# Mutating an antibody against the Ada metal-binding domain

The starting design was an antibody Fv modelled against a bacterial Ada DNA repair metal-binding domain-containing protein, where it sat on a loop-rich, positively charged surface. Structures and outcomes alike came from computation, not from an assay.

Target: MELLRSDGARWNAMVNKRLDGLDPFVIAVRTTGIYCRVGCPARTPHRENIVFMDSAGQAREAGFRACKRCRPDAGDLSPWRSARDR

Starting design: VH: EVQLVESGGGLVQPGGSLRLSCVASGLDFDGYKMSWVRQAPGKGLEWVSAIVVGGKYIYYSDSVKGRFTISRDSSMNTLYLQMDSLRVEDTAVYFCARDFDDPDSDDDSDVQALGYWGQGTLVTVSS VL: QSVVTQPPSVSAAPGQKVTISCSGGSFISDSTGVSWYQQLPGTAPKLLIYDDSKRPSGIPDRFSGSKSGTSATLDITGLQTGDEADYYCGTWSERRLIYVFGGGTKLTVL

The predicted pose of the binder on its target:
Amino acid sequence: MELLRSDGARWNAMVNKRLDGLDPFVIAVRTTGIYCRVGCPARTPHRENIVFMDSAGQAREAGFRACKRCRPDAGDLSPWRSARDR
Amino acid sequence: EVQLVESGGGLVQPGGSLRLSCVASGLDFDGYKMSWVRQAPGKGLEWVSAIVVGGKYIYYSDSVKGRFTISRDSSMNTLYLQMDSLRVEDTAVYFCARDFDDPDSDDDSDVQALGYWGQGTLVTVSS
Amino acid sequence: QSVVTQPPSVSAAPGQKVTISCSGGSFISDSTGVSWYQQLPGTAPKLLIYDDSKRPSGIPDRFSGSKSGTSATLDITGLQTGDEADYYCGTWSERRLIYVFGGGTKLTVL
């Protein structure tokens, strides 16, 4: 198993804000149908309802729609930052 | 403009089956949670089932689990509810609904509210 | 018997204010957003309030919602005879993977 791409590894990286050196990923939410950037301010889903995906393209192909707030379809997948922090 | 139209209700005997349909127009339902909600005569609203992500994620209330099957056909923009082993207590008006997402807002993607409703179809389960 | 409770009925005169409560313990306190629905007689429900306190376009500001602790509240001010309806709170439970409505409140305008 590739530990760096496991749900547990991605969850730990997200919670501990240790994303350096990892391939980008998106957070898809199976109860809303939305995919988000890491750190989206809208709301934190329960871990058991998160589907980690490798890219925006994978999420779209799976039938998820892009979050309007964090705009994960707008280029790179850097973690979300507020307008002030950007 | 935006419409959800249910059909397929009717009179059926206990133990029988019905299939409800909900056709959406003016409303994109791909990528949105679609739900069935029912209301027995003179009673409150009861959520029945929901389907997300083209059918990959499906949720049921305990009262219908194992007897009802939710599904959808994206090419027909249609939501279905297959109801098997019907009981008298399943008698209700059945509404379809889609989660709210304000098309005029850039900020409201994660809303878990039933924003669009059909007018309902009556299912009567009786001898 | 709903796990989320509302008073069965409320009433007030035109122009007055009513408050409808929605009590549900952890279903409310852990809610991802409480919604309120109006159901006029013989019609489908209509979304009044979402995400605790937000109004969809077209809902007048005399309808307002709030959430505190294990309860949510719908306030209706400037009461009109056309507000006579059933009102339901509702919320999605991420832990239980179900949607829950309150038991409903019949509003009578006297």
């Amino acid at each position: 198993m590739e530990l760096l791409r496991s749900d547990g590894a991605r969850w730990n990286a997200m919670v501990n804000k240790r994303l350096d050196g990892l391939d980008p990923f998106v957070i898809a939410v199976r109860t809303t149908g939305i995919y988000c950037r890491v750190g989206c301010p809208a709301r934190t889903p329960h871990r058991e309802n998160i589907v980690f995906m490798d890219s925006a393209g994978q999420a779209r192909e799976a039938g998820f729609r892009a979050c309007k707030r964090c705009r994960p379809d707008a280029g790179d997948l850097s973690p979300w930052r507020s307008a002030r922090d950007r | 403009e935006v419409q959800l139209v249910e059909s397929g209700g009717g009179l059926v005997q206990p133990g029988g089956s019905l299939r409800l349909s909900c056709v959406a127009s003016g409303l994109d339902f791909d990528g949105y949670k679609m739900s069935w909600v029912r209301q027995a005569p003179g009673k409150g609203l009861e959520w029945v089932s929901a389907i997300v992500v083209g059918g990959k994620y499906i949720y049921y209330s305990d009262s219908v689990k194992g007897r009802f099957t939710i599904s959808r056909d994206s090419s027909m923009n249609t939501l279905y509810l297959q109801m098997d082993s019907l009981r008298v207590e399943d008698t209700a008006v059945y509404f379809c609904a889609r989660d709210f997402d304000d098309p005029d807002s850039d900020d409201d993607s994660d809303v878990q509210a039933l924003g669009y409703w059909g007018q309902g179809t009556l299912v009567t389960v009786s001898s | 018997q709903s796990v989320v409770t509302q008073p069965p009925s409320v009433s007030a005169a035109p122009g007055q204010k009513v408050t409808i409560s929605c009590s549900g313990g952890s279903f409310i306190s852990d809610s991802t957003g409480v919604s309120w629905y109006q159901q006029l007689p013989g019609t489908a429900p209509k979304l009044l309030i979402y995400d605790d306190s937000k109004r969809p376009s077209g809902i007048p500001d005399r309808f307002s919602g709030s959430k505190s602790g294990t309860s949510a509240t719908l306030d209706i001010t400037g009461l009109q005879t056309g507000d006579e309806a059933d009102y339901y709170c509702g919320t999605w439970s991420e832990r239980r993977l179900i949607y829950v409505f309150g038991g409903g409140t019949k509003l009578t305008v006297l």

H: and L: mark the antibody's heavy and light chains, each numbered sequentially rather than by an antibody scheme. Residues without a prefix belong to the target.

The acidic CDR-H3 loop formed salt bridges with Lys68, Arg69 and Arg43. CDR-H1 met Arg65 and Thr31, while CDR-H2 covered Arg30, Gly63 and Phe64. The light chain also bound Arg43, and its CDR-L3 reached Thr31, His46 and Asn49. Each round was compared with the best design so far, called the parent sequence.

## Round 1: H:Ser109Gly

H:Ser109Gly, in CDR-H3, left the ranking about the same. Serine had hydrogen-bonded with Arg65 and Lys68 and rested against Cys67, whereas glycine only grazed the target. New contacts elsewhere, including a backbone bond from H:Asp106 to Arg71, may have compensated. The parent sequence was kept.

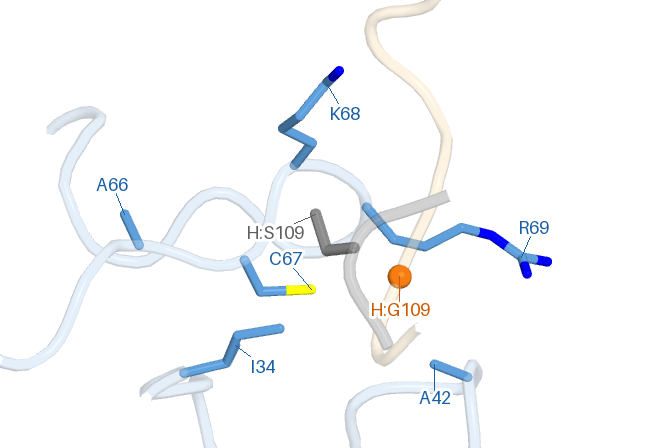
H:Ser109Gly near Cys67, Lys68 and Arg69, with the old side chain gray, the new one orange and target residues blue. Here and below, any dashes link polar atoms that lie close in one sampled model; a bond that most other predictions lack is treated as absent in the text.

## Round 2: H:Ser109Asp and H:Gly115Asp

Together, H:Ser109Asp and H:Gly115Asp ranked far worse and were discarded. The variant could not be placed reliably on the target, so its contacts were unknown. H:Gly115 had made no stable contact, but glycine can help a loop adopt its shape, and replacing it might have disturbed CDR-H3.

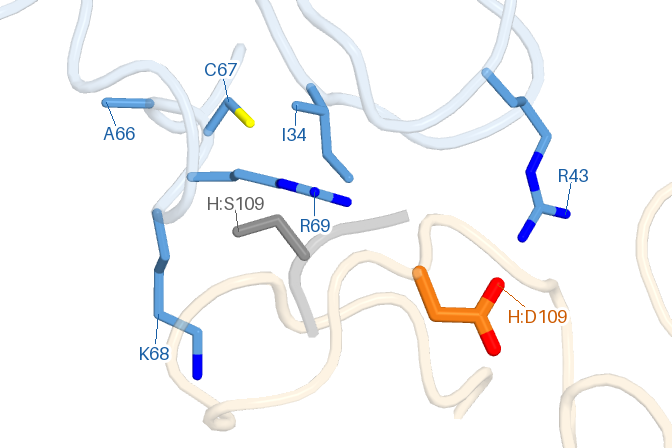
H:Ser109Asp laid onto the earlier design's pose, near Cys67, Lys68 and Arg69.

## Round 3: H:Tyr57Leu

The predicted effect of H:Tyr57Leu, in CDR-H2, was negative. Leucine still lay against Arg30 and also reached Thr31, but H:Lys33 lost its hydrogen bond to the Thr31 backbone. A flat aromatic ring may suit the arginine better than a branched side chain does. Tyrosine stayed.

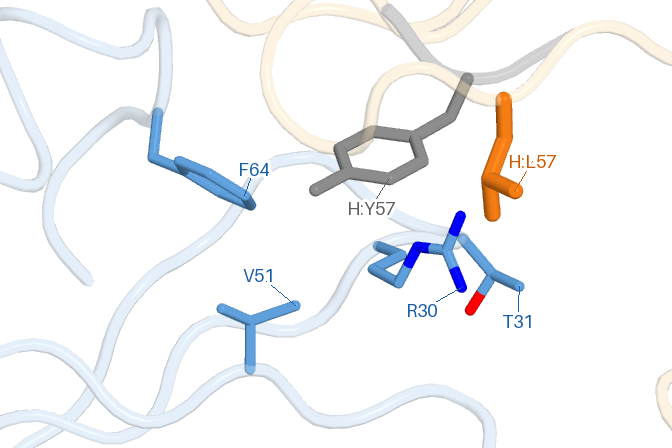
H:Tyr57Leu beside Arg30, Thr31 and Phe64.

## Round 4: H:Val52Ile and H:Asp101Glu

Combining H:Val52Ile with H:Asp101Glu made little difference to the ranking. The larger isoleucine in CDR-H2 settled against Thr32 and Gly33, which valine had only brushed. In CDR-H3, the longer glutamate moved the salt bridge from Lys68 to Arg65, exchanging one positive partner for another. Neither mutation was kept.

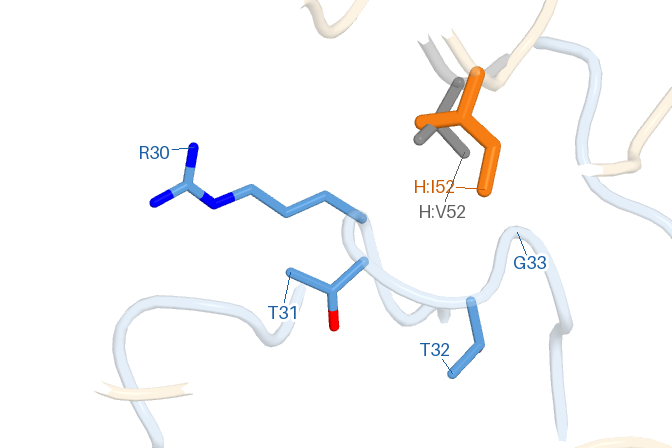
H:Val52Ile beside Thr31, Thr32 and Gly33.

## Round 5: L:Trp92Thr and L:Glu94Ser

The CDR-L3 pair L:Trp92Thr and L:Glu94Ser ranked worse and was dropped. Tryptophan had leaned on Thr31, but the small threonine had no lasting contact. Serine hydrogen-bonded to His46 yet gave up glutamate's bonds to Thr31 and Asn49. With the H:Lys33 bond gone too, a looser hold on Thr31 was a plausible cause.

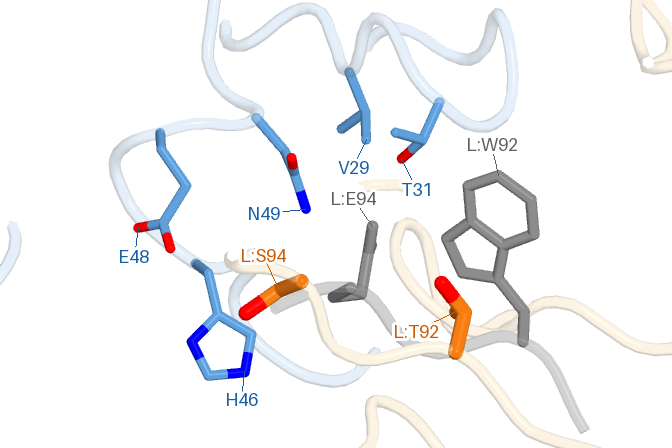
L:Trp92Thr and L:Glu94Ser near Thr31, His46 and Asn49.

## Round 6: H:Ser109Asp

On its own, H:Ser109Asp had no clear predicted effect and was not adopted. Aspartate preserved the hydrogen bonds with Arg65 and Lys68 but formed no salt bridge. This suggested that the drop in round 2 came from H:Gly115Asp or from the combination.

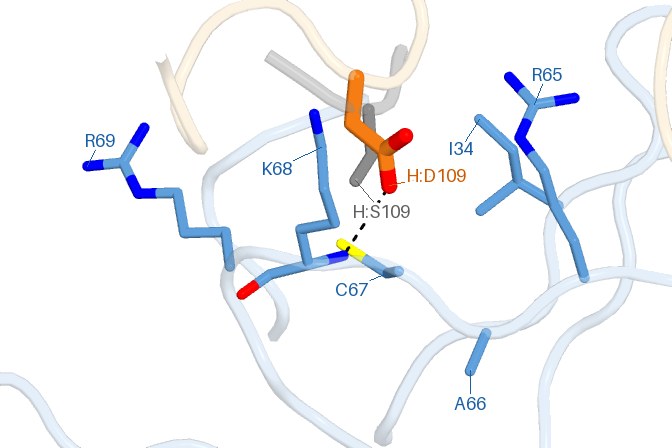
H:Ser109Asp beside Arg65, Cys67 and Lys68.

## Round 7: H:Tyr32Leu and H:Asp102Met

With H:Tyr32Leu and H:Asp102Met, the design ranked worse. Leucine in CDR-H1 still touched Arg65, but methionine in CDR-H3 lost the backbone hydrogen bond to Lys68. H:Gly31 and H:Ser105 also lost backbone bonds, although H:Asp101 gained one. Both loops may have shifted, and the parent sequence stood.

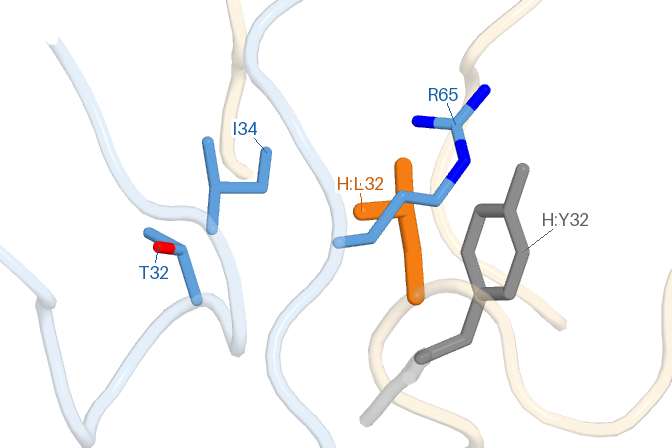
H:Tyr32Leu near Thr32, Ile34 and Arg65.

## Round 8: H:Gly54Arg and L:Ser31Tyr

H:Gly54Arg with L:Ser31Tyr ranked better. Neither original residue had engaged the target consistently. In CDR-H2, the long arginine now hydrogen-bonded to the backbone of Glu61, in a helix, and lay against Gly63. In CDR-L1, tyrosine made a backbone hydrogen bond to Arg43. Either addition could have helped, and both entered the parent sequence.

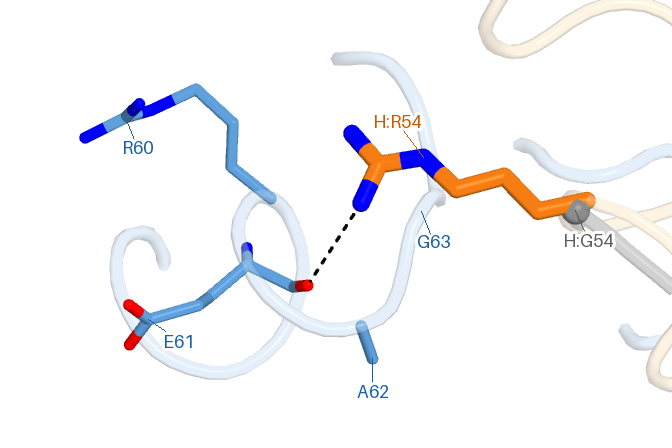
H:Gly54Arg beside Glu61, Ala62 and Gly63.

## Round 9: L:Arg95Leu

The ranking hardly moved with L:Arg95Leu, in CDR-L3. Arginine had rested against His46, while the shorter leucine only skimmed it. An unfavorable approach between L:Lys54 and Arg69 also disappeared, perhaps offsetting the lost contact. The mutation was not kept.

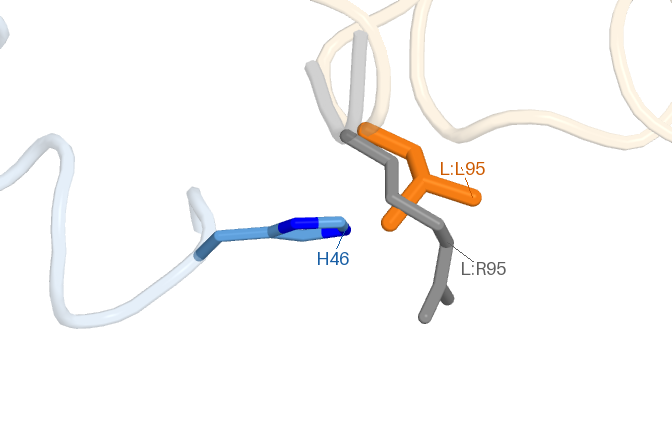
L:Arg95Leu beside His46.

## Round 10: L:Gly33Arg and L:Glu94Ser

For L:Gly33Arg with L:Glu94Ser, the predicted effect was negative, and both were set aside. Where glycine in CDR-L1 had scarcely met Arg43, arginine pressed a like charge against it. Serine retained contact with His46 and a backbone bond to Asn49 but lost Thr31. Repulsion, the shortened side chain or both could have been responsible.

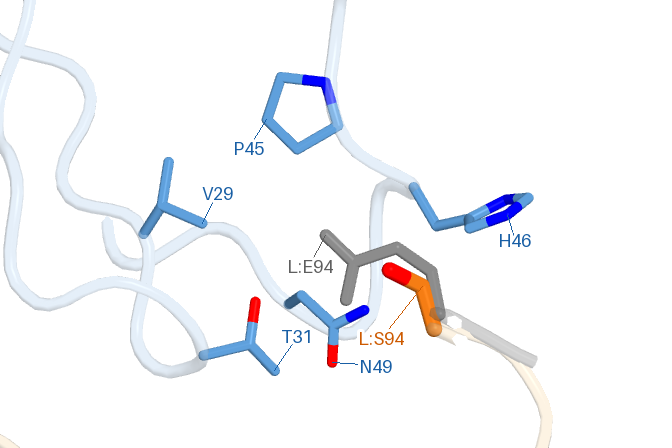
L:Glu94Ser near Thr31, His46 and Asn49.

## Round 11: H:Tyr57Ser

H:Tyr57Ser ranked worse than the parent sequence, which was retained. Serine stayed against Arg30 and added a hydrogen bond to its backbone, but the H:Lys33 bond to Thr31 vanished, as it had with leucine. A new polar contact apparently could not replace the tyrosine ring.

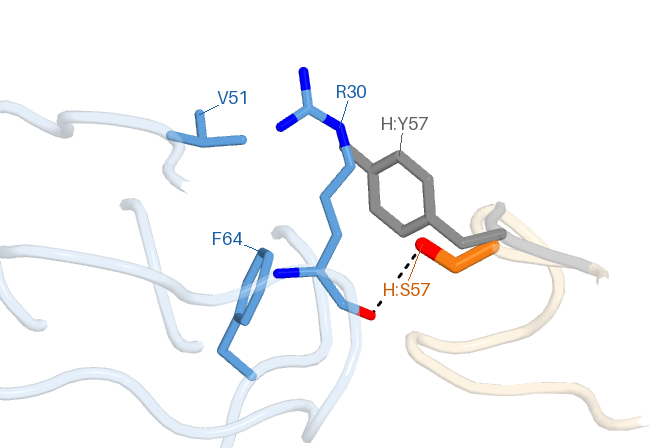
H:Tyr57Ser near Arg30, Val51 and Phe64.

## Round 12: H:Lys33Ser and H:Asp107Ser

A strongly negative predicted effect followed H:Lys33Ser and H:Asp107Ser. The short serines lost the hydrogen bond from CDR-H1 to the Thr31 backbone and the salt bridge from CDR-H3 to Arg69. A new bridge between H:Asp99 and Arg65 did not make up the difference. The two losses could not be weighed separately, and neither mutation went forward.

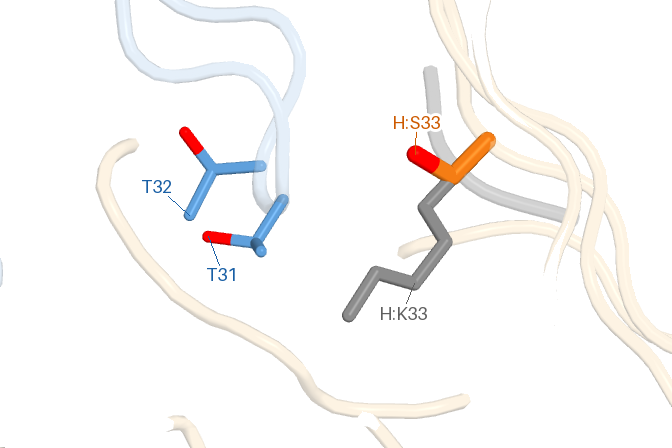
H:Lys33Ser near Thr31 and Thr32.

## Round 13: H:Phe100Tyr and H:Val111Ala

The CDR-H3 mutations H:Phe100Tyr and H:Val111Ala were predicted to be roughly neutral. Phenylalanine had only brushed Arg65, valine had had no stable contact, and neither replacement engaged the target. The parent sequence was unchanged.

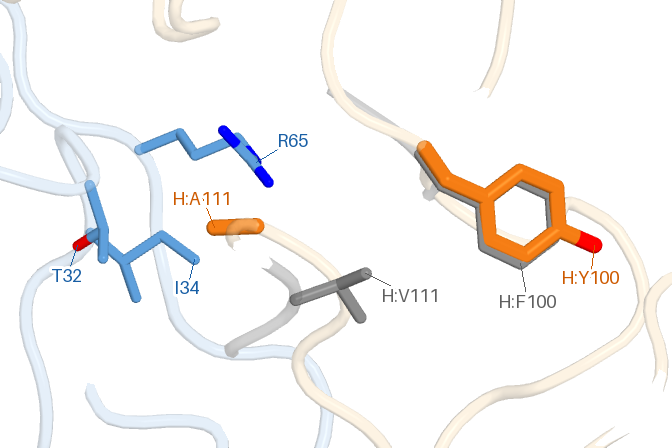
H:Phe100Tyr and H:Val111Ala near Thr32, Ile34 and Arg65.

## Round 14: H:Val111Ala and L:Ser93Asp

Pairing H:Val111Ala with L:Ser93Asp gave a positive predicted effect. This time alanine nestled against Thr32 and Ile34, and H:Asp99 gained a salt bridge to Arg65. The CDR-L3 aspartate, like the serine before it, had no steady contact, though its charge may have suited the basic target. Since alanine had brought no gain alongside H:Phe100Tyr, it could not be given sole credit. Both mutations joined the parent sequence.

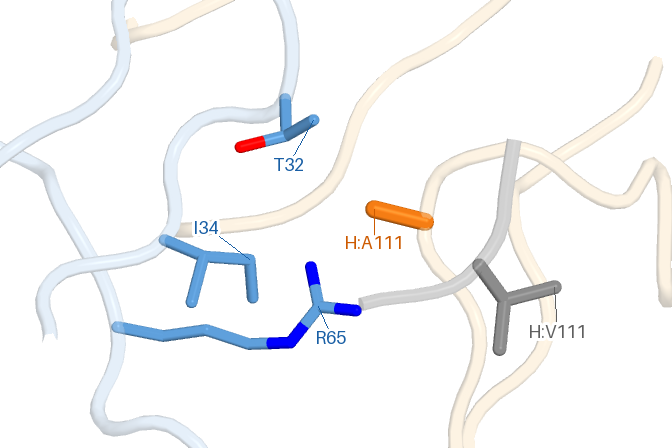
H:Val111Ala beside Thr32, Ile34 and Arg65.

## Round 15: H:Tyr57His and H:Phe100Gln

The variant carrying H:Tyr57His and H:Phe100Gln ranked far worse and was discarded. Histidine still met Arg30, and glutamine lost only a faint touch on Arg65, so these contacts hardly explained the size of the drop. However, H:Val52 left Thr31 and Thr32, and the H:Asp99 salt bridge broke, hinting that the original aromatics supported their loops.

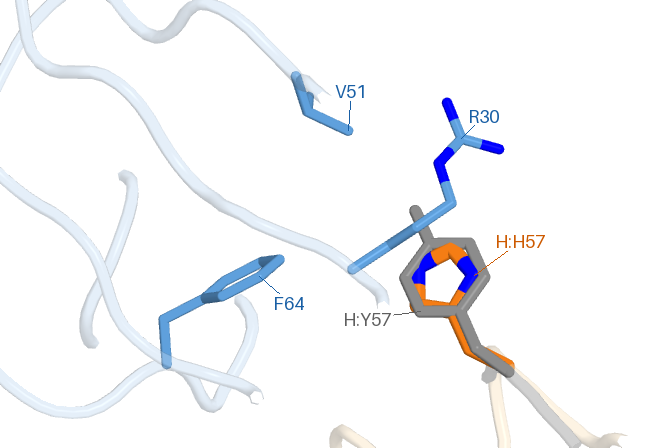
H:Tyr57His near Arg30, Val51 and Phe64.

## Round 16: H:Tyr57Trp and H:Asp106Asn

H:Tyr57Trp plus H:Asp106Asn ranked worse, leaving the parent sequence in place. The bulkier tryptophan reached Val51 and Phe64 as well as Arg30. Neutral asparagine in CDR-H3, however, lost the backbone bond to Arg71, and the bridge from H:Asp99 to Arg65 disappeared. Wider aromatic contact was not enough in this combination.

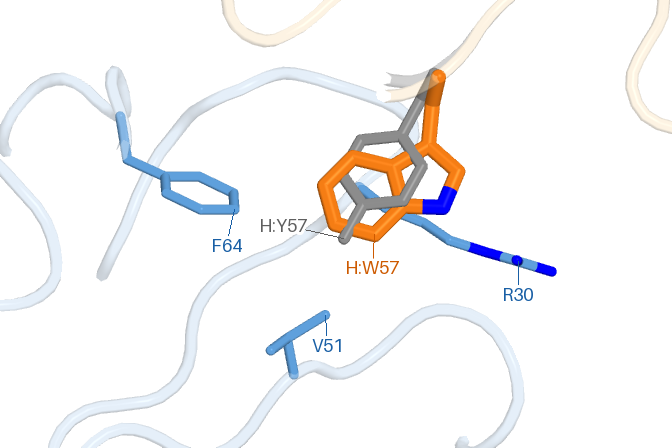
H:Tyr57Trp beside Arg30, Val51 and Phe64.

## Round 17: L:Arg95Leu

On the current parent sequence, L:Arg95Leu ranked better and was kept. Here arginine had only skimmed His46, whereas leucine sat against it. L:Tyr31 gained contact with Pro45 and His46, and H:Gln112 hydrogen-bonded to the Thr31 backbone. The same mutation had been neutral in round 9, so its benefit appeared to depend on the mutations adopted in round 14.

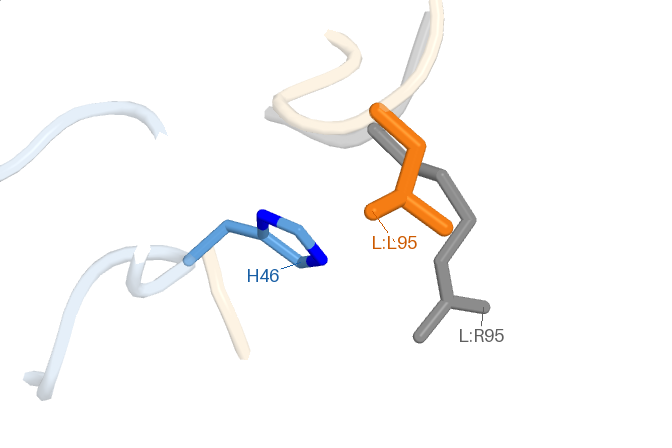
L:Arg95Leu next to His46.

## The final design

The best design came from round 17 and ranked far better than the start, with a confidently predicted interface. It carried H:Gly54Arg, H:Val111Ala, L:Ser31Tyr, L:Ser93Asp and L:Arg95Leu.

Final design: VH: EVQLVESGGGLVQPGGSLRLSCVASGLDFDGYKMSWVRQAPGKGLEWVSAIVVRGKYIYYSDSVKGRFTISRDSSMNTLYLQMDSLRVEDTAVYFCARDFDDPDSDDDSDAQALGYWGQGTLVTVSS VL: QSVVTQPPSVSAAPGQKVTISCSGGSFISDYTGVSWYQQLPGTAPKLLIYDDSKRPSGIPDRFSGSKSGTSATLDITGLQTGDEADYYCGTWDELRLIYVFGGGTKLTVL

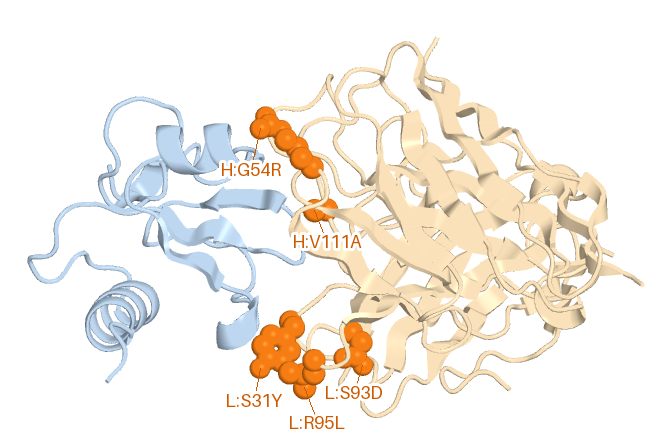
The whole final complex, with the target pale blue, the binder pale orange and side chains that differ from the start as orange spheres.

## What the predictions favor against this target

The predictions favor acidic side chains facing the target's basic loops: H:Asp99 and H:Asp101 at Arg65 and Lys68, and L:Asp51 and L:Asp52 at Arg43. Backbone bonds from H:Asp102, H:Ser105 and H:Asp106 extend this hold along Lys68 and Arg71.

Around Thr31, they favor side chains with reach, namely H:Lys33 and L:Glu94 for hydrogen bonding and L:Trp92 for packing. Against Arg30 they favor H:Tyr57, since every variant that replaced it ranked worse, whether alone or in a pair.

The retained mutations suggest a long hydrogen-bond donor at H:54 for the Glu61 backbone, a small nonpolar residue at H:111 for Thr32 and Ile34, and tyrosine at L:31 with leucine at L:95 around Pro45 and His46. These gains, along with any from L:Asp93, arose in pairs or depended on context.

The predictions argue against shortening the side chains around Thr31, adding positive charge beside Arg43 and placing aspartate at H:115, though each was tried only alongside another mutation. Negative charge alone is no guarantee either: at H:109 it found no salt-bridge partner and brought no predicted gain.